A lone aspartate sits amid a patch of leucine, valine and aromatic side chains on the target, a Sel1 repeat family protein from Parashewanella curva. The binder is a 70-residue minibinder that lays two helices across this mostly helical site. The structures and outcomes described here all come from computation, and none has been checked by experiment.

The target sequence, which may be one domain of the protein: MGEALCNKPIPVVQYNQVLSSLFSTGKQMLIRAQTDQTKVKLAWNFLCDAVNGGCIEAIPFRAEACFLQGKIELEKARNDPINVKPAWSLLCDAVNGGCIEAIPFRTEACFLQGKIELEKARNDPINAKLAWSLLCDAVNGGCIEATPFRAEACFLLGKIELEKARNDPTNAKLAWSLLSNAVKEGCSEASPLLAEVNSYVSK

The starting binder: MKKKLSKEQQEQILSFLTILFSFIDFLLKSDDDDDDDDDDDDDQSARTRRFEIFSKIFRLIFRYLRAANR

At the outset, the binder's first helix runs from the target's Ile10 and Pro11, past Val18, to Arg32. The second helix sets Phe62 among the target's Tyr15, Val18, Leu19 and Leu22, while the binder's Arg59 and Arg63 form salt bridges with that aspartate, Asp49. Each step makes swaps in the best binder so far, called the parent sequence, and is judged against it.

What happens on changing leucine 28 to serine and glutamate 52 to lysine? The variant is predicted to bind more weakly. The binder's Leu28 lies against the target's Gln28, Met29 and Arg32, whereas the small serine only grazes Arg32, and the binder's Asp31 loses its salt bridge to that arginine. Lys52 keeps glutamate's contact with target Leu42, so lost packing at position 28 seems the likelier cause.

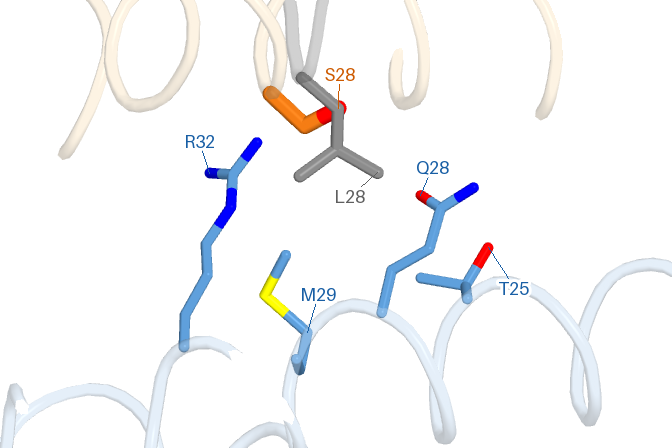
Leucine 28 (gray) to serine (orange), with the target's Thr25, Gln28, Met29 and Arg32 in blue. Dashes in these pictures mark polar contacts in a single prediction; only those that persist from model to model count as bonds in the text.

How does the binder respond to glutamate 11 to lysine with glutamate 52 to proline? Predicted affinity falls. Lys11 still meets the target's Pro11 but gives up Gln14, Pro52 loses touch with target Leu42, and the binder's Asp31 again loses its salt bridge. Proline lacks the backbone hydrogen that a helix relies on, which may add to the cost.

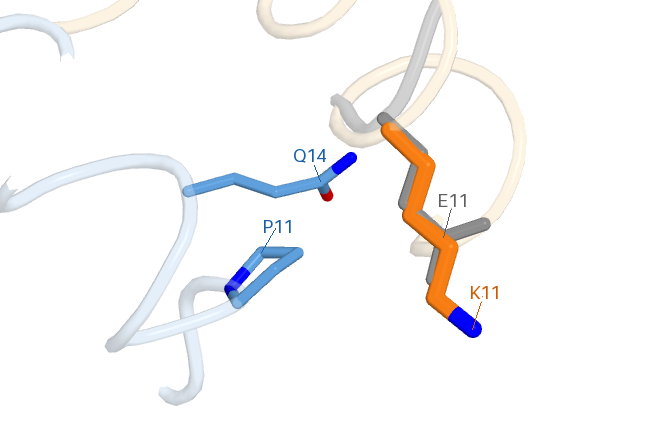
Glutamate 11 to lysine, beside the target's Pro11 and Gln14.

What about aspartate 25 to glutamate with arginine 66 to histidine? This pair is computed to be unfavorable. Arg66 rests on the target's Asn52 and Gly53 and hydrogen-bonds to the Asn52 backbone; the shorter histidine bonds to target Tyr15 instead. Position 25 loses only a faint contact with target Gln28, which suggests that arginine's reach is the greater loss.

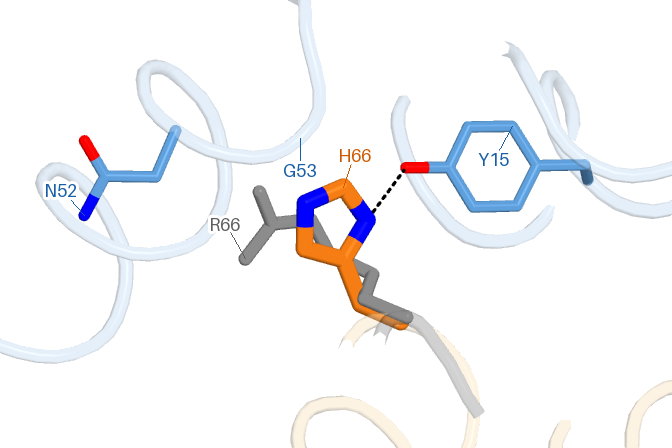
Arginine 66 to histidine, near the target's Tyr15, Asn52 and Gly53.

What follows from glutamate 11 to lysine with phenylalanine 21 to proline? Predicted affinity falls sharply, and the binder can no longer be placed reliably on the target. In the parent sequence, Glu11 touches the target's Pro11 and Gln14, and Phe21 lies on target Ser21. A proline in the middle of the first helix plausibly distorts a whole row of contacts.

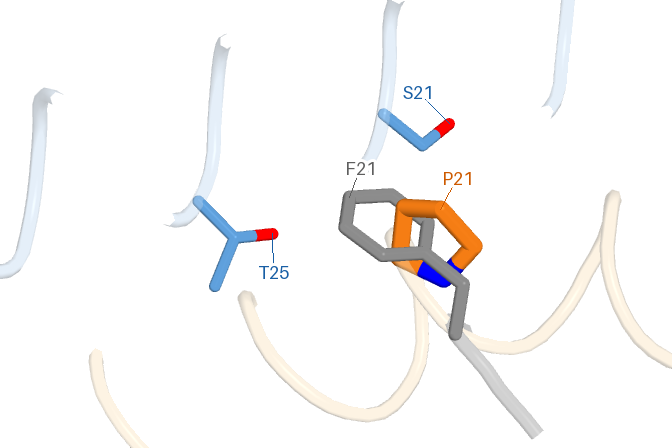
Phenylalanine 21 to proline, with the target's Ser21 and Thr25.

And if glutamate 11 to lysine accompanies serine 55 to glycine? The variant underperforms in silico. Lys11 leaves the target's Pro11 and scarcely reaches Gln14, Gly55 retains little of serine's contact with target Phe46, and the binder's Arg63 loses its salt bridge to target Asp49. Every pairing with Lys11 has fared poorly, which casts suspicion on it, although it is never tested alone.

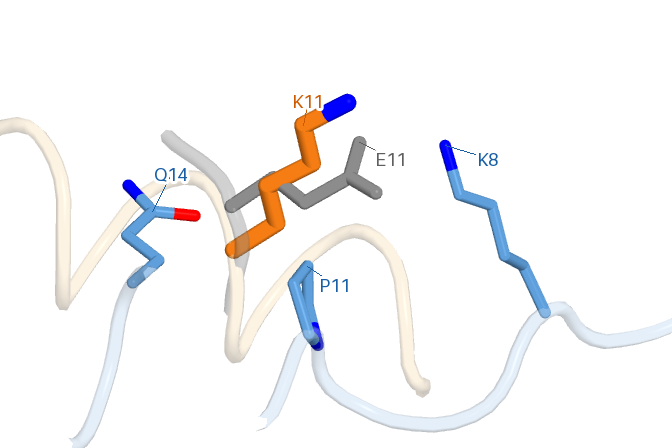
Glutamate 11 to lysine, with the target's Lys8, Pro11 and Gln14.

What is the effect of leucine 14 to glutamine plus threonine 18 to tryptophan? These swaps are predicted to weaken binding. Leu14 nestles among the target's Pro11, Gln14, Tyr15 and Val18; glutamine keeps Tyr15 and Val18 and hydrogen-bonds to the backbone of target Val13. Where Thr18 skims target Val18, the bulky tryptophan settles on Pro11 and Val13. The binder shifts, and its Gln10 and Glu11 lose contacts with the target's loop, losses that the new contacts apparently do not repay.

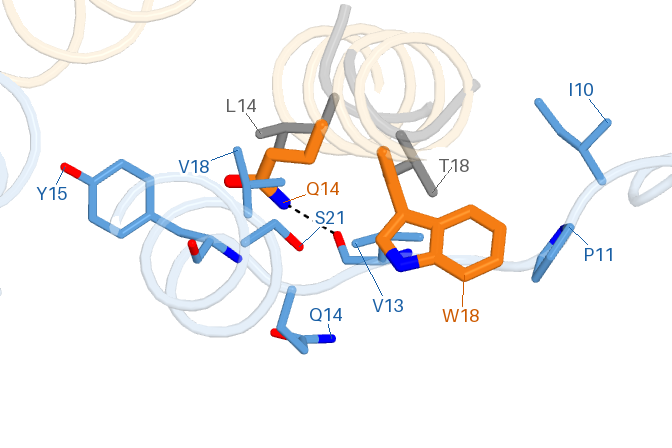
Leucine 14 to glutamine and threonine 18 to tryptophan, around the target's Pro11, Val13, Gln14, Tyr15 and Val18.

How do leucine 17 to tyrosine and arginine 66 to isoleucine fare? The variant is predicted to bind far more weakly, and no dependable arrangement of the complex emerges. Tyrosine may be too large for Leu17's place against target Val18, and isoleucine's side chain cannot supply Arg66's hydrogen bond to target Asn52. Either swap could be responsible.

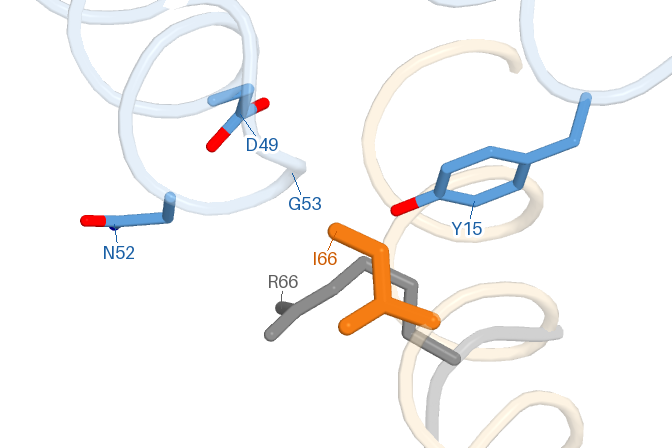
Arginine 66 to isoleucine, with the target's Tyr15, Asp49, Asn52 and Gly53.

What comes of arginine 59 to histidine with arginine 63 to lysine? Predicted affinity is about the same, and the parent sequence stays. Both salt bridges to target Asp49 disappear: His59 hydrogen-bonds to it instead, and Lys63 makes no lasting contact. Elsewhere the binder loses packing on the target's Val18 and gains some on Leu22, Thr25 and Phe46. The salt bridges therefore appear replaceable.

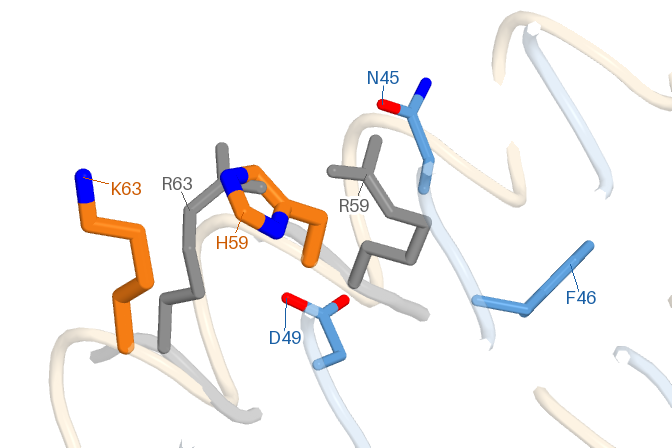
Arginine 59 to histidine and arginine 63 to lysine, beside the target's Asn45, Phe46 and Asp49.

What happens with lysine 7 to tyrosine and threonine 18 to leucine? The variant is predicted to bind more tightly and becomes the parent sequence. Lys7 has no stable partner, but the tyrosine ring lies on the target's Ile10 and Pro11. Leu18 turns threonine's marginal contact into packing against target Gln17 and Val18. Both swaps cover nonpolar surface, so either or both may account for the gain.

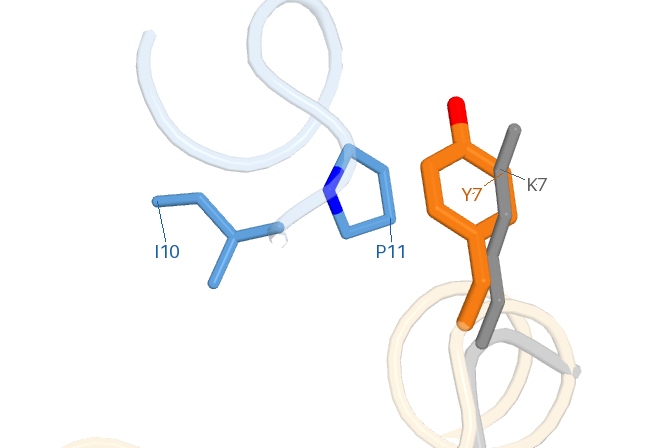
Lysine 7 to tyrosine, next to the target's Ile10 and Pro11.

What about tyrosine 7 to glutamate together with aspartate 32 to leucine? This step is computed to be unfavorable. Glu7 lets go of the target's Ile10 and Pro11, so neither charged residue seen at this position engages that nonpolar loop. Leu32 still touches target Arg32 but cannot form aspartate's salt bridge, a second plausible cost.

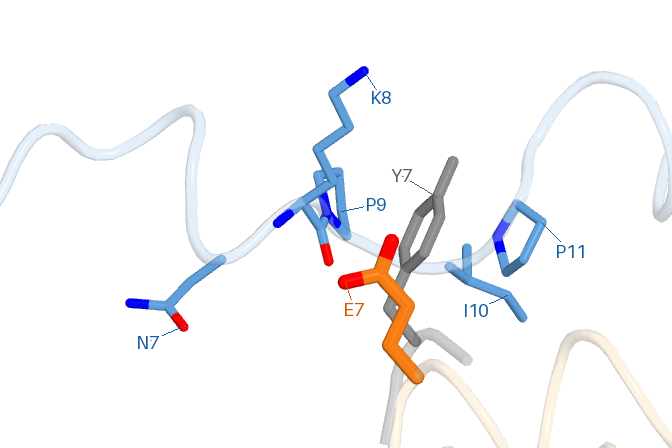
Tyrosine 7 to glutamate, along the target's Asn7, Lys8, Pro9, Ile10 and Pro11.

How does the design take leucine 28 to isoleucine with phenylalanine 62 to threonine? Predicted affinity drops steeply, leaving the binder's position uncertain. In the parent sequence, Phe62 spans the target's Tyr15, Val18, Leu19, Leu22, Asp49 and Gly53, a space that the small, polar threonine is unlikely to fill. Isoleucine, which branches close to the backbone, may also fit less well than Leu28 beside target Gln28, Met29 and Arg32.

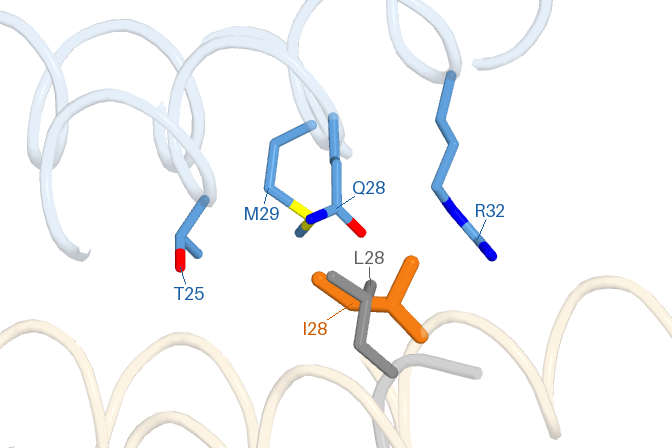
Leucine 28 to isoleucine, with the target's Thr25, Gln28, Met29 and Arg32.

What do glutamine 10 to phenylalanine and phenylalanine 62 to histidine do? They are predicted to weaken binding greatly, again with no trustworthy model of the complex. Histidine keeps a ring at position 62, but a smaller and more polar one. Taken with the threonine result, this suggests that the pocket needs a large hydrophobic group. However, removing Gln10, which hydrogen-bonds to the backbone of target Pro9, could also contribute.

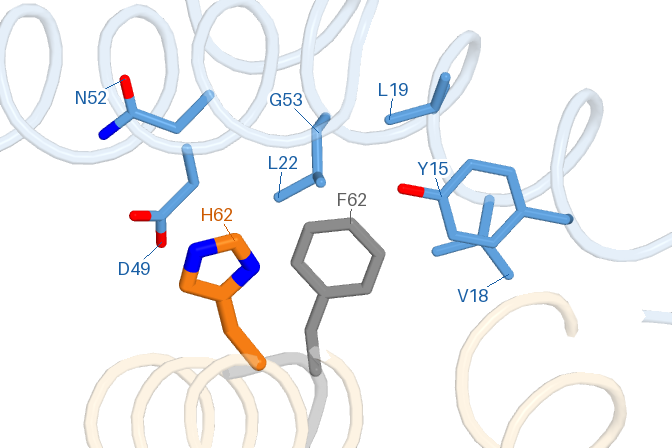
Phenylalanine 62 to histidine, overlaid on the earlier design's pose among the target's Tyr15, Val18, Leu19, Leu22 and Asp49.

Where do leucine 14 to threonine and aspartate 31 to glutamine lead? The variant underperforms in silico by a wide margin. Thr14 touches and hydrogen-bonds to the target's Gln14 but abandons leucine's contacts with Pro11, Tyr15 and Val18. Position 31 is at the fringe of the interface before and after. As with glutamine at position 14, a hydrogen bond seems a poor exchange for nonpolar packing.

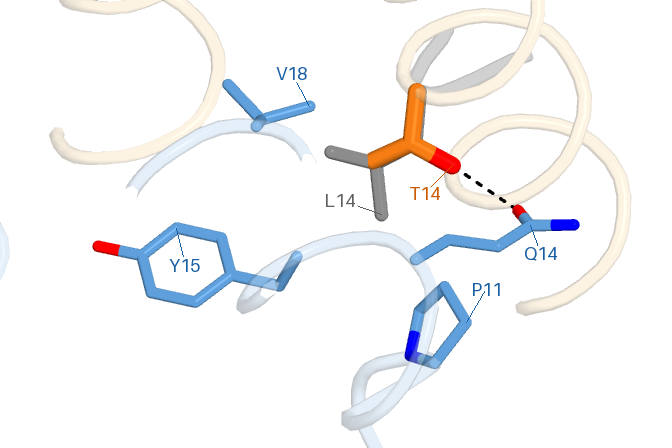
Leucine 14 to threonine, among the target's Pro11, Gln14, Tyr15 and Val18.

What results from aspartate 25 to glutamine with arginine 59 to leucine? Predicted affinity rises, and both swaps pass into the parent sequence. Asp25 hardly reaches target Gln28, whereas the longer, neutral glutamine hydrogen-bonds to the target's Thr25 and Gln28. The earlier glutamate makes no such bonds, so the amide probably matters as well as the length. Leu59 gives up the salt bridge but lies against target Asn45, Phe46 and Asp49, and the binder's Ser55 now meets target Leu42. Leucine may suit the neighboring aromatic ring, though the two swaps cannot be credited separately.

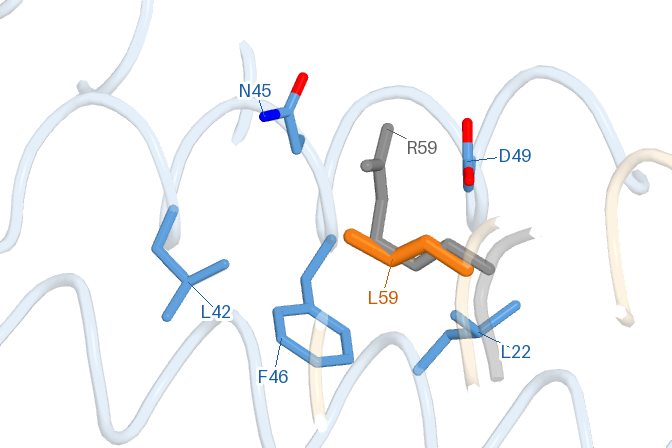
Arginine 59 to leucine, with the target's Leu22, Leu42, Asn45, Phe46 and Asp49.

What about leucine 28 to methionine with leucine 65 to phenylalanine? The pair is computed to be roughly neutral and is not carried forward. Met28 keeps leucine's contact with target Gln28 and the backbone hydrogen bond to Arg32, and adds packing on target Met29 and Arg32. Phe65 rests on target Tyr15, which leucine merely brushes. The contacts do not explain why this extra packing brings no gain.

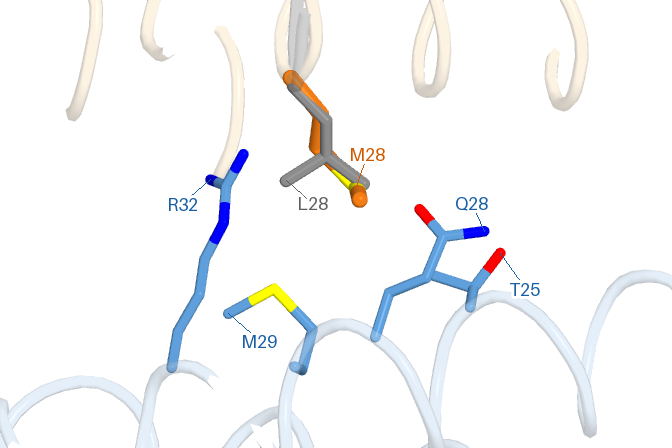
Leucine 28 to methionine, beside the target's Thr25, Gln28, Met29 and Arg32.

How does leucine 28 to methionine fare alongside glutamine 10 to lysine? Predicted binding is essentially unchanged, so the parent sequence stands. Lys10 trades glutamine's contact with target Pro11 for Ile10 and a hydrogen bond to the Pro9 backbone. Met28 holds leucine's contacts and also leans on target Arg32. Across both pairings, methionine looks like an acceptable substitute with no evident advantage.

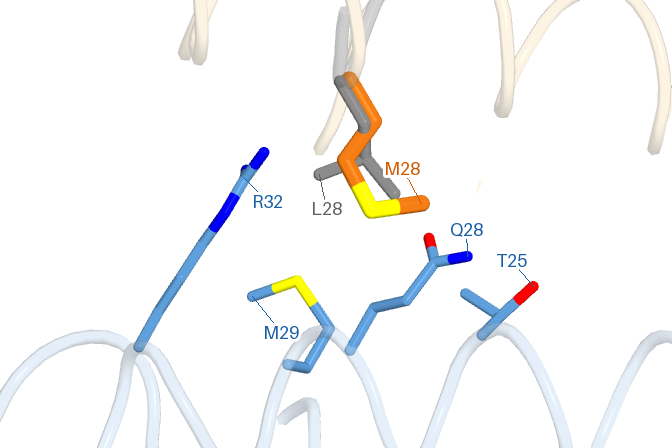
Leucine 28 to methionine, shown with target residues Thr25, Gln28, Met29 and Arg32.

What is the effect of glutamate 52 to leucine with leucine 65 to methionine? The variant is predicted to bind more weakly. Glu52 has no persistent contact in this parent sequence, while Leu52 lies on the target's Asn45 and Phe46. Met65 meets target Ile10 and Pro11 in place of leucine's light touch on Tyr15. The binder sits differently on the target, so these new contacts may come at the expense of a better overall fit.

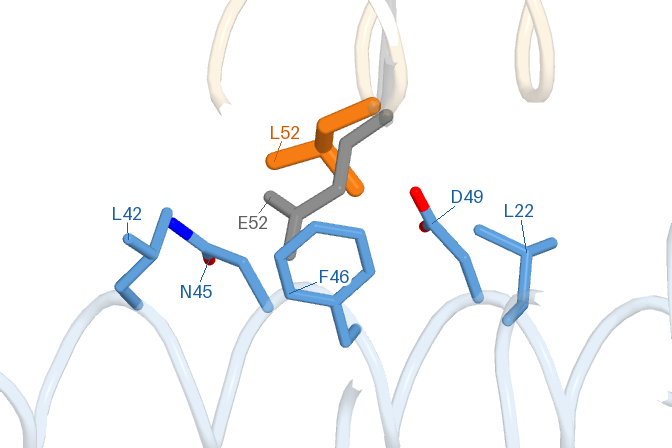
Glutamate 52 to leucine, with the old binder overlaid on the new pose near the target's Leu42, Asn45, Phe46 and Asp49.

The best design overall carries lysine 7 to tyrosine, threonine 18 to leucine, aspartate 25 to glutamine and arginine 59 to leucine. It is predicted to bind far more tightly than the starting binder, and its interface is modelled with confidence.

Its sequence: MKKKLSYEQQEQILSFLLILFSFIQFLLKSDDDDDDDDDDDDDQSARTRRFEIFSKIFLLIFRYLRAANR

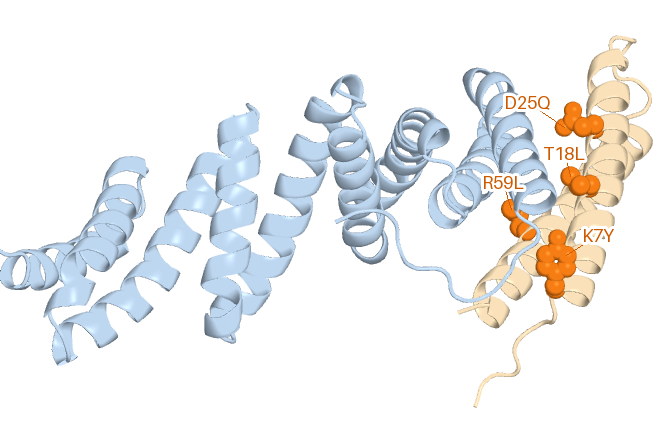
The whole final complex, with the target pale blue, the binder pale orange and the side chains that differ from the start as orange spheres.

For this target, the predictions favor a hydrophobic center with polar contacts around it, though paired swaps make each position's role an inference. The binder's Leu14 and Phe62 appear to carry the interface around target Tyr15 and Val18, supported by the binder's Leu17, Leu18, Phe51 and Phe58. An aromatic ring at position 7 suits the target's loop from Pro9 to Pro11, and leucine at 59 suits target Phe46, with no need for a salt bridge from there to Asp49. Around this center, the models favor glutamine at 25 for target Thr25 and Gln28, leucine or methionine at 28, aspartate at 32 opposite target Arg32, and arginine at 66 reaching the backbone of target Asn52.

The predictions argue against smaller or more polar side chains at binder positions 14 and 62, charge at 7, lysine at 11, and proline or glycine within the contacting helices. They also give no reward to added nonpolar contacts that come with moving the binder out of its established position.